Researcher: The target is the molybdopterin synthase sulfur carrier subunit from a Deltaproteobacteria bacterium.

Target sequence: MGTNTSASPRKQFFPEAIRMRITLRYFAAVREKLRRSEEERDLPAGATVRTVWEMLVQEHPELSVMEKSMSFAVAQEYVDRDHPLQDNDELACIPPVSGGR

Starting antibody Fv: VH: EVQLQESGPSLVKPSQTLSLTCSVTGDSITSGFWSWIRKFPGNKLEYMGYIFYDGYTLYHPSLKSRISITRDTSKNQYYLQLNSVTTEDTATYYCASDNDGVWGAGTTVTVSS VL: DIVLTQSPATLSVTPGDSVSLSCRASQSIEDYLHWYQQKSHESPRLLIKYATTLESGIPSRFSGSGSGTDFTLSINSVETEDFGMYFCQQSFRLPYTFGGGTKLEIK

A model of the two together, with the target as the first chain:
């Protein structure tokens, strides 16, 4: 177990899994609600667009009103919520902006 | 208020690059987002791509390998470049404000030997 | 991609008739549905935004209804200037898409 040689009885709550780092870009109402245009995040291997969006909604519940109308892009192409993310991906989070200003 | 006008050649040879300019008046292209749309013979309309207020661009997947949308904010213009055209690219090309639902007059481009 | 299906493809009417044009979405797009008119040799003109909101400067004989997947553009008492193509367009998710259009023509 993880107590082999350590003086402190610490538990590892998170495995030493392979991680990836992605850049999130925020547009329009998402940018406004989060008060930033981009940020970087470390994610566990196998994370998808859905993983990221659910994490953002958990942190900022006010985003849930846009759940069904959100668009996502990676490498300047549209992706769905099941799209797997890869290390160094840039994920754009784009809510509706047309006609409403 | 907002007005858009496309300019560029009306005839392009296969394998060449189609280049169009959208000149915008009455609003700044650094606000909202802006698009290129084309209308094929038979009245099918297709968004080709978008340029956002901060310069971020997003392209239709079928065009990604050969499309580029750029801008010059000092001239309040944005541009379409479509490489390696074929006769299937014959269409009327429009620039449009997705903020206001306002379109340019359109320019018909024929791709022909 | 969200598919918009317009019907009928062509609608032949006499001036003074009232008509309805249909647009159906392949999934709910809430009220993010817009209607455009395009006459021969003109650019598309926005008529209705967000399913029901009449654009400034558009005659009140035009109206829009619906939400979710089923939308209708209504023209009360068609005038000769109304003949042309009508397109619906969704802005719910990228890529934005258009319907195939309805041609409104004189009978």
């Amino acid at each position: 177990m993880g107590t082999n040689t350590s003086a402190s009885p610490r538990k590892q709550f998170f495995p030493e899994a392979i991680r990836m780092r992605i850049t999130l870009r925020y547009f329009a109402a998402v940018r406004e609600k989060l008060r930033r245009s981009e940020e970087e995040r470390d994610l566990p291997a196998g994370a998808t667009v859905r993983t990221v969006w659910e994490m953002l909604v958990q942190e900022h519940p006010e985003l849930s009103v846009m759940e069904k109308s959100m668009s996502f892009a990676v490498a300047q192409e549209y992706v769905d919520r099941d799209h797997p993310l890869q290390d160094n991906d840039e994920l754009a989070c784009i809510p509706p902006v047309s006609g409403g200003r | 208020e907002v007005q858009l006008q496309e300019s560029g050649p009306s005839l392009v040879k296969p394998s060449q690059t189609l280049s169009l300019t959208c000149s915008v008046t009455g609003d700044s292209i650094t606000s909202g987002f802006w698009s290129w749309i084309r209308k094929f013979p038979g009245n099918k309309l297709e968004y080709m791509g978008y340029i956002f207020y901060d310069g971020y661009t997003l392209y239709h997947p079928s065009l990604k390998s050969r499309i580029s949308i750029t801008r010059d904010t000092s001239k309040n213009q944005y541009y379409l470049q479509l490489n390696s055209v074929t006769t299937e690219d014959t269409a009327t090309y429009y620039c449009a404000s997705d903020n206001d639902g306002v379109w340019g007059a359109g320019t018909t481009v024929t791709v022909s030997s | 991609d969200i598919v918009l299906t317009q019907s009928p493809a062509t609608l032949s009417v006499t001036p003074g008739d009232s008509v309805s044009l249909s647009c159906r979405a392949s999934q709910s797009i809430e009220d993010y549905l817009h209607w455009y008119q395009q006459k021969s040799h003109e650019s598309p003109r926005l008529l209705i935004k967000y399913a029901t909101t009449l654009e400034s400067g558009i005659p009140s004989r035009f109206s829009g209804s619906g939400s979710g997947t089923d939308f209708t553009l209504s023209i009360n008492s068609v005038e000769t200037e109304d003949f042309g193509m009508y397109f619906c367009q969704q802005s719910f998710r990228l890529p934005y898409t258009f319907g195939g259009g309805t041609k409104l023509e004189i009978k």

Modeller: Every structure and binding change here is computed by a prediction model, not measured.

Researcher: I use H: and L: for the antibody's heavy and light chains, leave target residues unprefixed, and number each chain sequentially. Does Y to S at position L:50, in CDR-L2, damage the interface?

Modeller: No, predicted binding holds. The tyrosine hydrogen-bonds to the S98 backbone and lies against G99, whereas serine only grazes S98. New hydrogen bonds from H:N99 to the G100 backbone and from L:S91 to the V97 backbone may compensate. The starting design remains the template, meaning the best design so far.

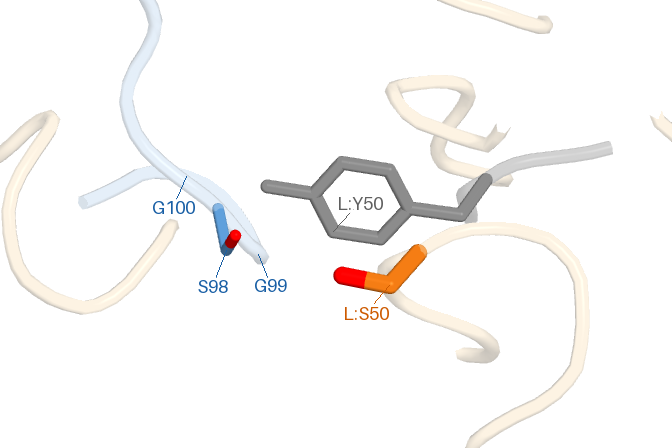
Y to S at position L:50, with the old side chain gray, the new one orange, and target residues S98, G99 and G100 blue. In every panel, a dashed line is a polar contact in that particular model; the text follows the consensus of the predictions, so the two can differ.

Researcher: Can the variant with L to I at position L:94, in CDR-L3, out-bind the template?

Modeller: No, it ties in the prediction, so leucine stays. Both isomers nestle against S71, Y78 and I94 and hydrogen-bond to S71 through their backbone. This partly hydrophobic patch seems to accept either branching pattern.

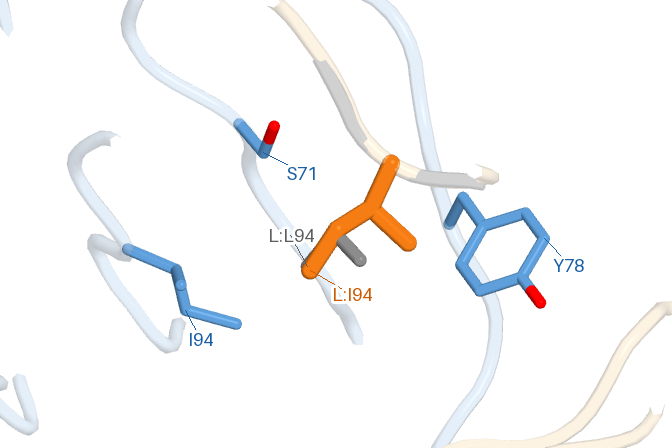
L to I at position L:94, with target residues S71, Y78 and I94.

Researcher: What is the expected outcome of D to Y at position H:27, in CDR-H1?

Modeller: Binding is predicted to be unchanged, and the template stands. Aspartate forms a salt bridge with R101, while tyrosine finds no lasting partner. Elsewhere, H:L58 gains contact with A73. The salt bridge appears dispensable.

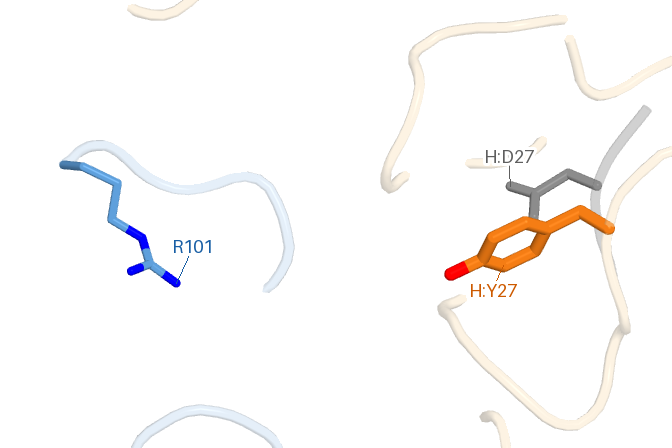
D to Y at position H:27, with target residue R101.

Researcher: Does Y to G at position L:96, in CDR-L3, lose or gain affinity?

Modeller: It gains predicted affinity and becomes the template. Tyrosine only brushes P96, V97 and S98, and glycine makes no stable contact. However, L:L94 now reaches V97, and H:Y53 hydrogen-bonds to R31. Removing a bulky ring may let the target settle more closely.

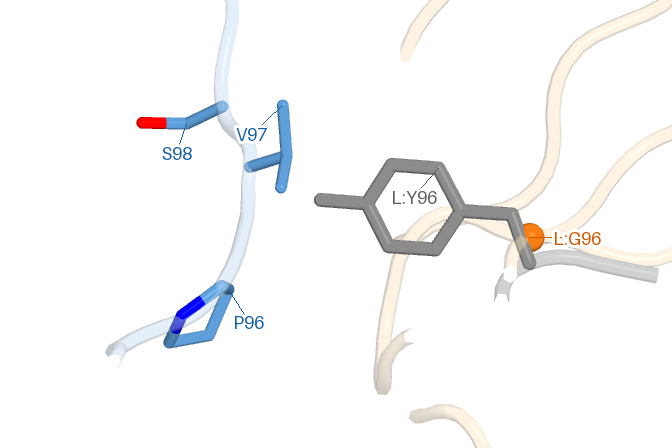
Y to G at position L:96, with target residues P96, V97 and S98.

Researcher: Is D to V at position H:98, in CDR-H3, bad news for binding?

Modeller: No, good news: modelled binding rises, and the mutation joins the template. Aspartate rests against V97, while valine rests against S98, and L:L94 loses its V97 contact. Those shifts don't explain the gain, though an uncharged side chain may be easier to bury beside this loop.

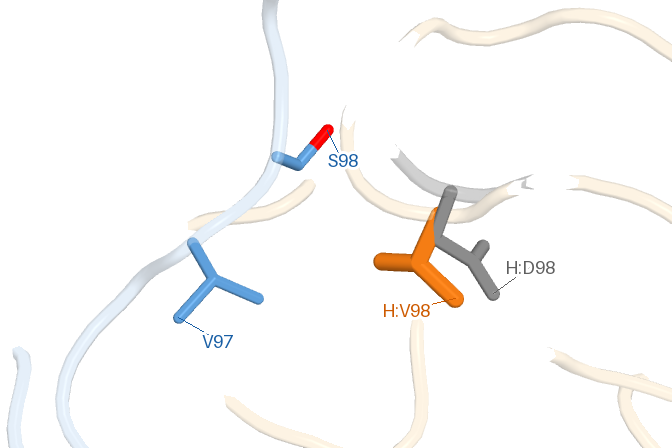
D to V at position H:98, with target residues V97 and S98.

Researcher: Does D to E at position H:27 sacrifice binding strength?

Modeller: No, predicted strength is preserved, and aspartate stays. In this template H:D27 no longer holds R101, and the longer glutamate doesn't engage the target either, although L:Y50 picks up contact with R101. As with tyrosine, the position seems to matter little.

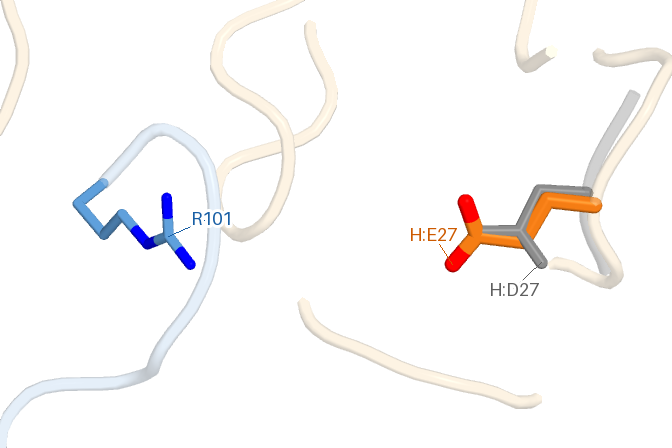
D to E at position H:27, with target residue R101.

Researcher: Does E to D at position L:30, in CDR-L1, harm the interface?

Modeller: No, binding is expected to hold, leaving the template as it is. Glutamate just skims K68, and the shorter aspartate has no persistent contact. H:N99 gains contact with V97 and a hydrogen bond to the S98 backbone, and L:Y50 bonds to the V97 backbone, without net benefit.

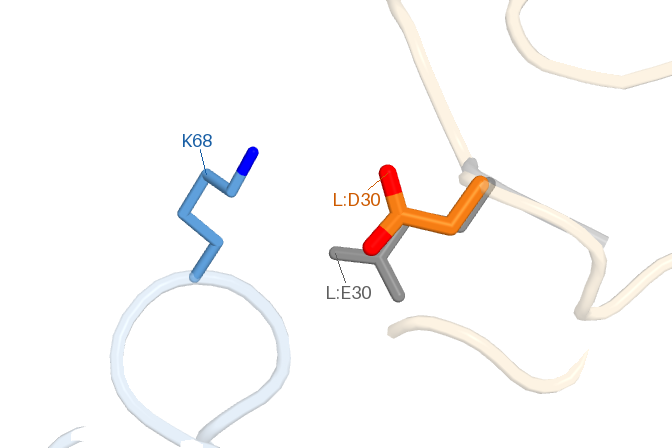
E to D at position L:30, with target residue K68.

Researcher: Can P to V at position L:95, in CDR-L3, beat the template?

Modeller: No, its predicted binding falls short, so proline stays. Either residue sits against Y78, but with valine H:L58 loses A73 and L:R93 loses S69. Proline restricts the backbone, so it may hold the loop in a shape that seats the wider interface.

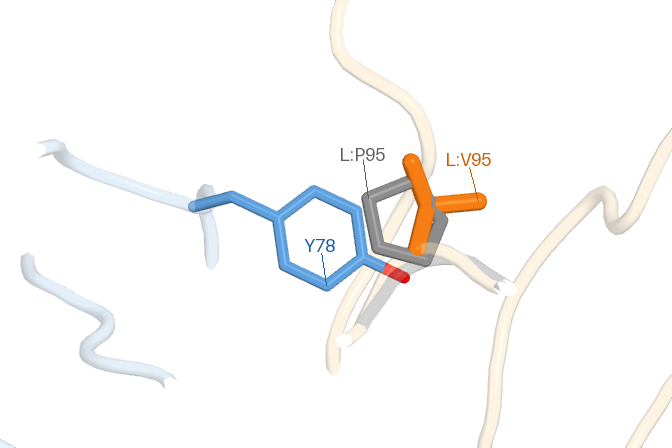
P to V at position L:95, with target residue Y78.

Researcher: What should I expect from Y to A at position H:53, in CDR-H2?

Modeller: Greatly diminished binding is predicted, and the mutation is dropped. Tyrosine lies against F27 and hydrogen-bonds to R31 and the A28 backbone. Alanine's methyl group replaces none of this, and H:F33 also loses I94. R101 gains a salt bridge with L:D31 and contact with L:Y50, but these apparently cannot make up for a ring with a polar tip.

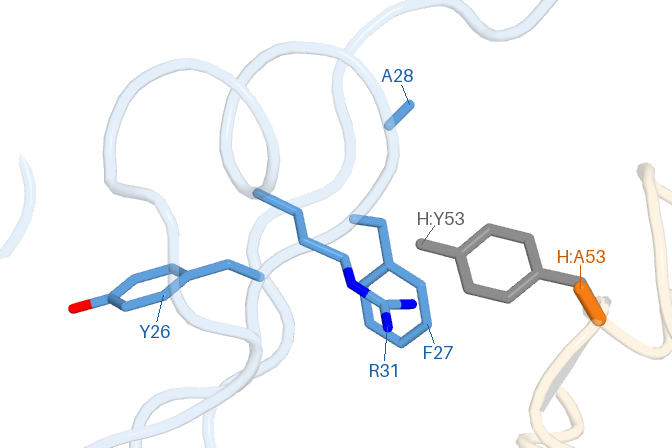
Y to A at position H:53, with target residues Y26, F27, A28 and R31.

Researcher: Does affinity rise or fall with Y to F at position L:32, in CDR-L1?

Modeller: Neither, by the prediction, so tyrosine remains. Both rings lean on P96. Aromatic faces pair well with proline, and the hydroxyl seems to add little here.

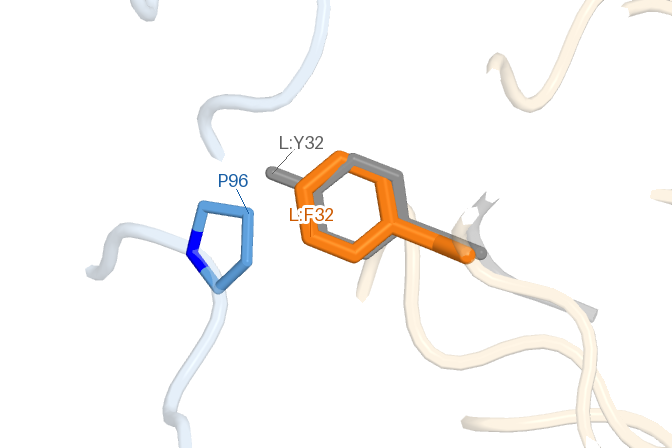
Y to F at position L:32, with target residue P96.

Researcher: Is L to I at position H:58, in CDR-H2, bad news?

Modeller: No, it's neutral for computed binding, and the template keeps leucine. Both side chains cover A73, Q76, E77 and Y78, suggesting that similar aliphatic bulk is enough. H:F33 loses contact with I94 at no evident cost.

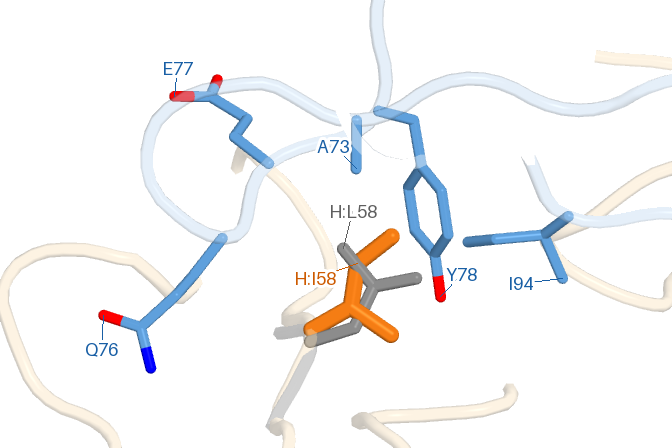
L to I at position H:58, with target residues A73, Q76, E77, Y78 and I94.

Researcher: Does F to M at position H:52, in CDR-H2, give up binding strength?

Modeller: No, modelled strength is maintained, and phenylalanine stays. Its ring spans F27 and I94 on the target's strands, while methionine keeps only F27. A flexible hydrophobic side chain against F27 appears sufficient.

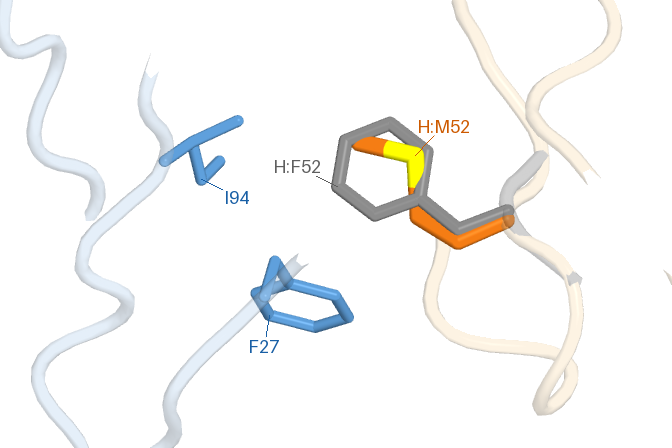
F to M at position H:52, with target residues F27 and I94.

Researcher: Does F to L at position L:92, in CDR-L3, damage the interface?

Modeller: Yes, predicted binding suffers, so this round leaves the template alone. Phenylalanine lies across the helical residues K68 and S69, but leucine reaches only S69. L:R93 also loses S69, and H:F33 loses I94. The broad ring may offer a better surface for lysine's long aliphatic stem.

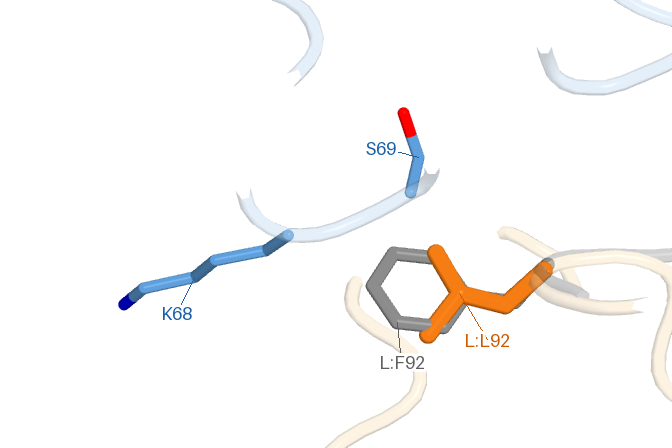
F to L at position L:92, with target residues K68 and S69.

Researcher: Can the variant with G to L at position H:101, in CDR-H3, out-bind the template?

Modeller: Yes, it is predicted to, and it becomes the template. Neither residue has a stable target contact, but nearby H:N99 now fits against V97 and S98 and hydrogen-bonds to the S98 backbone. Replacing flexible glycine may steady the loop. Similar H:N99 contacts bring no gain in the L:30 round, so they are unlikely to be the whole explanation.

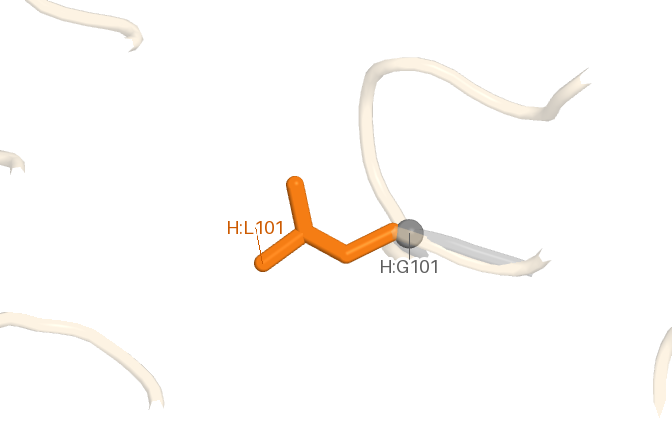
G to L at position H:101, with no target residue close enough to be drawn.

Researcher: What is the likely outcome of S to F at position L:91, in CDR-L3?

Modeller: Diminished binding is expected, so serine stays. Serine grazes P96, and the much larger phenylalanine still only brushes P96 and V97. Meanwhile S98 loses its packing and hydrogen bond with H:N99, and its hydrogen bond with L:Y50. The ring may nudge the target's tail away from these partners.

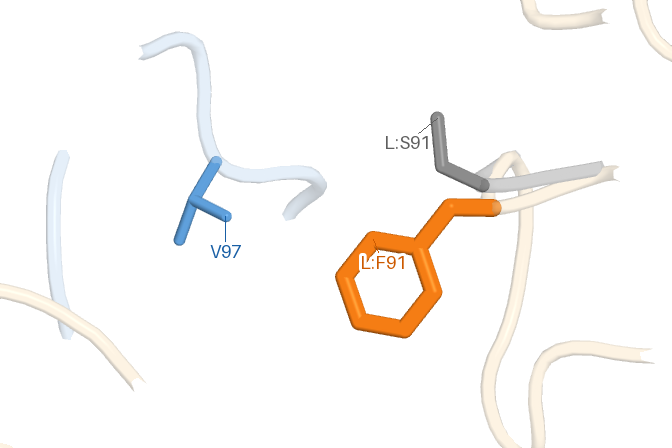
S to F at position L:91, with target residue V97.

Researcher: Does N to F at position H:99, in CDR-H3, gain or lose affinity?

Modeller: It loses predicted affinity and is not kept. Asparagine contacts V97 and S98, hydrogen-bonds to the S98 backbone, and pairs backbone to backbone with G99. Phenylalanine retains only V97. H:V98 loses the V97 contact it has in this template, and L:Y50 switches its hydrogen bond from S98 to the V97 backbone. This exposed stretch of backbone seems to prefer a compact polar partner.

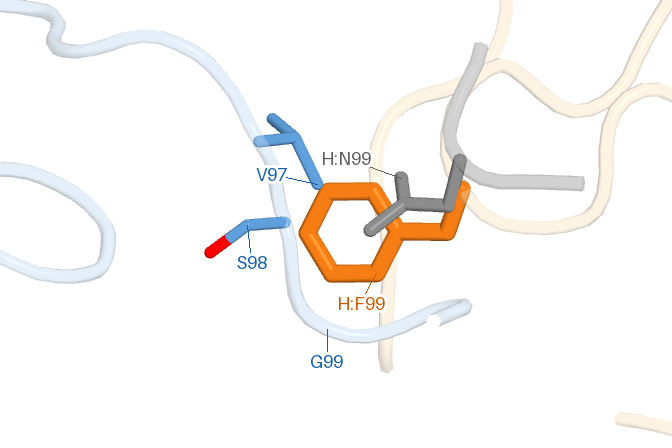
N to F at position H:99, with target residues V97, S98 and G99.

Researcher: Which design comes out best overall?

Modeller: The one combining Y to G at position L:96, D to V at position H:98 and G to L at position H:101. Its predicted binding is far better than the starting design's, and its interface is modelled with confidence.

Final sequence: VH: EVQLQESGPSLVKPSQTLSLTCSVTGDSITSGFWSWIRKFPGNKLEYMGYIFYDGYTLYHPSLKSRISITRDTSKNQYYLQLNSVTTEDTATYYCASVNDLVWGAGTTVTVSS VL: DIVLTQSPATLSVTPGDSVSLSCRASQSIEDYLHWYQQKSHESPRLLIKYATTLESGIPSRFSGSGSGTDFTLSINSVETEDFGMYFCQQSFRLPGTFGGGTKLEIK

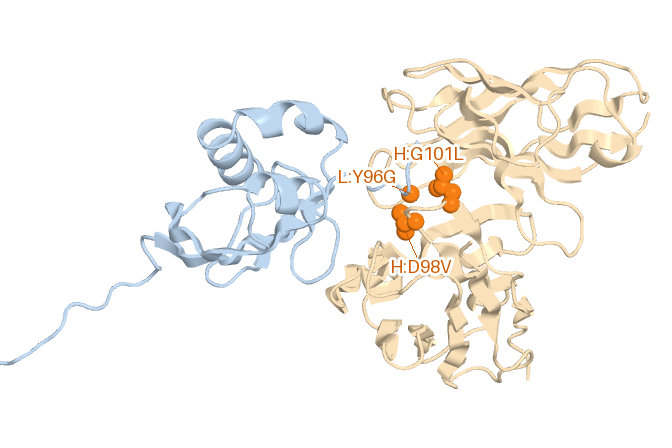
The whole final complex, with the target pale blue, the binder pale orange, and side chains that differ from the start as orange spheres.

Researcher: What does this target want from a binder?

Modeller: On the target's strands, the predictions favor tyrosine at H:53, covering F27 and bonding to the A28 backbone. Hydrophobic side chains flank it, with some latitude: phenylalanine or methionine at H:52, and leucine or isoleucine at H:58. The modelled interface also uses H:F33 and H:Y56 for packing, H:T57 and H:Y59 for hydrogen bonds to Q76, and salt bridges from H:D54 to R25 and H:K64 to E77, though no round tests these.

On the light chain, they favor phenylalanine at L:92 against K68 and S69, proline at L:95, leucine or isoleucine at L:94, and either tyrosine or phenylalanine at L:32. Around the tail from P96 to G99, they favor asparagine at H:99, valine over aspartate at H:98, leucine over glycine at H:101, and small residues at L:91 and L:96.

They argue against stripping the rings from H:53 or L:92, swapping L:P95 for valine, or placing bulky aromatics at L:91, L:96 or H:99.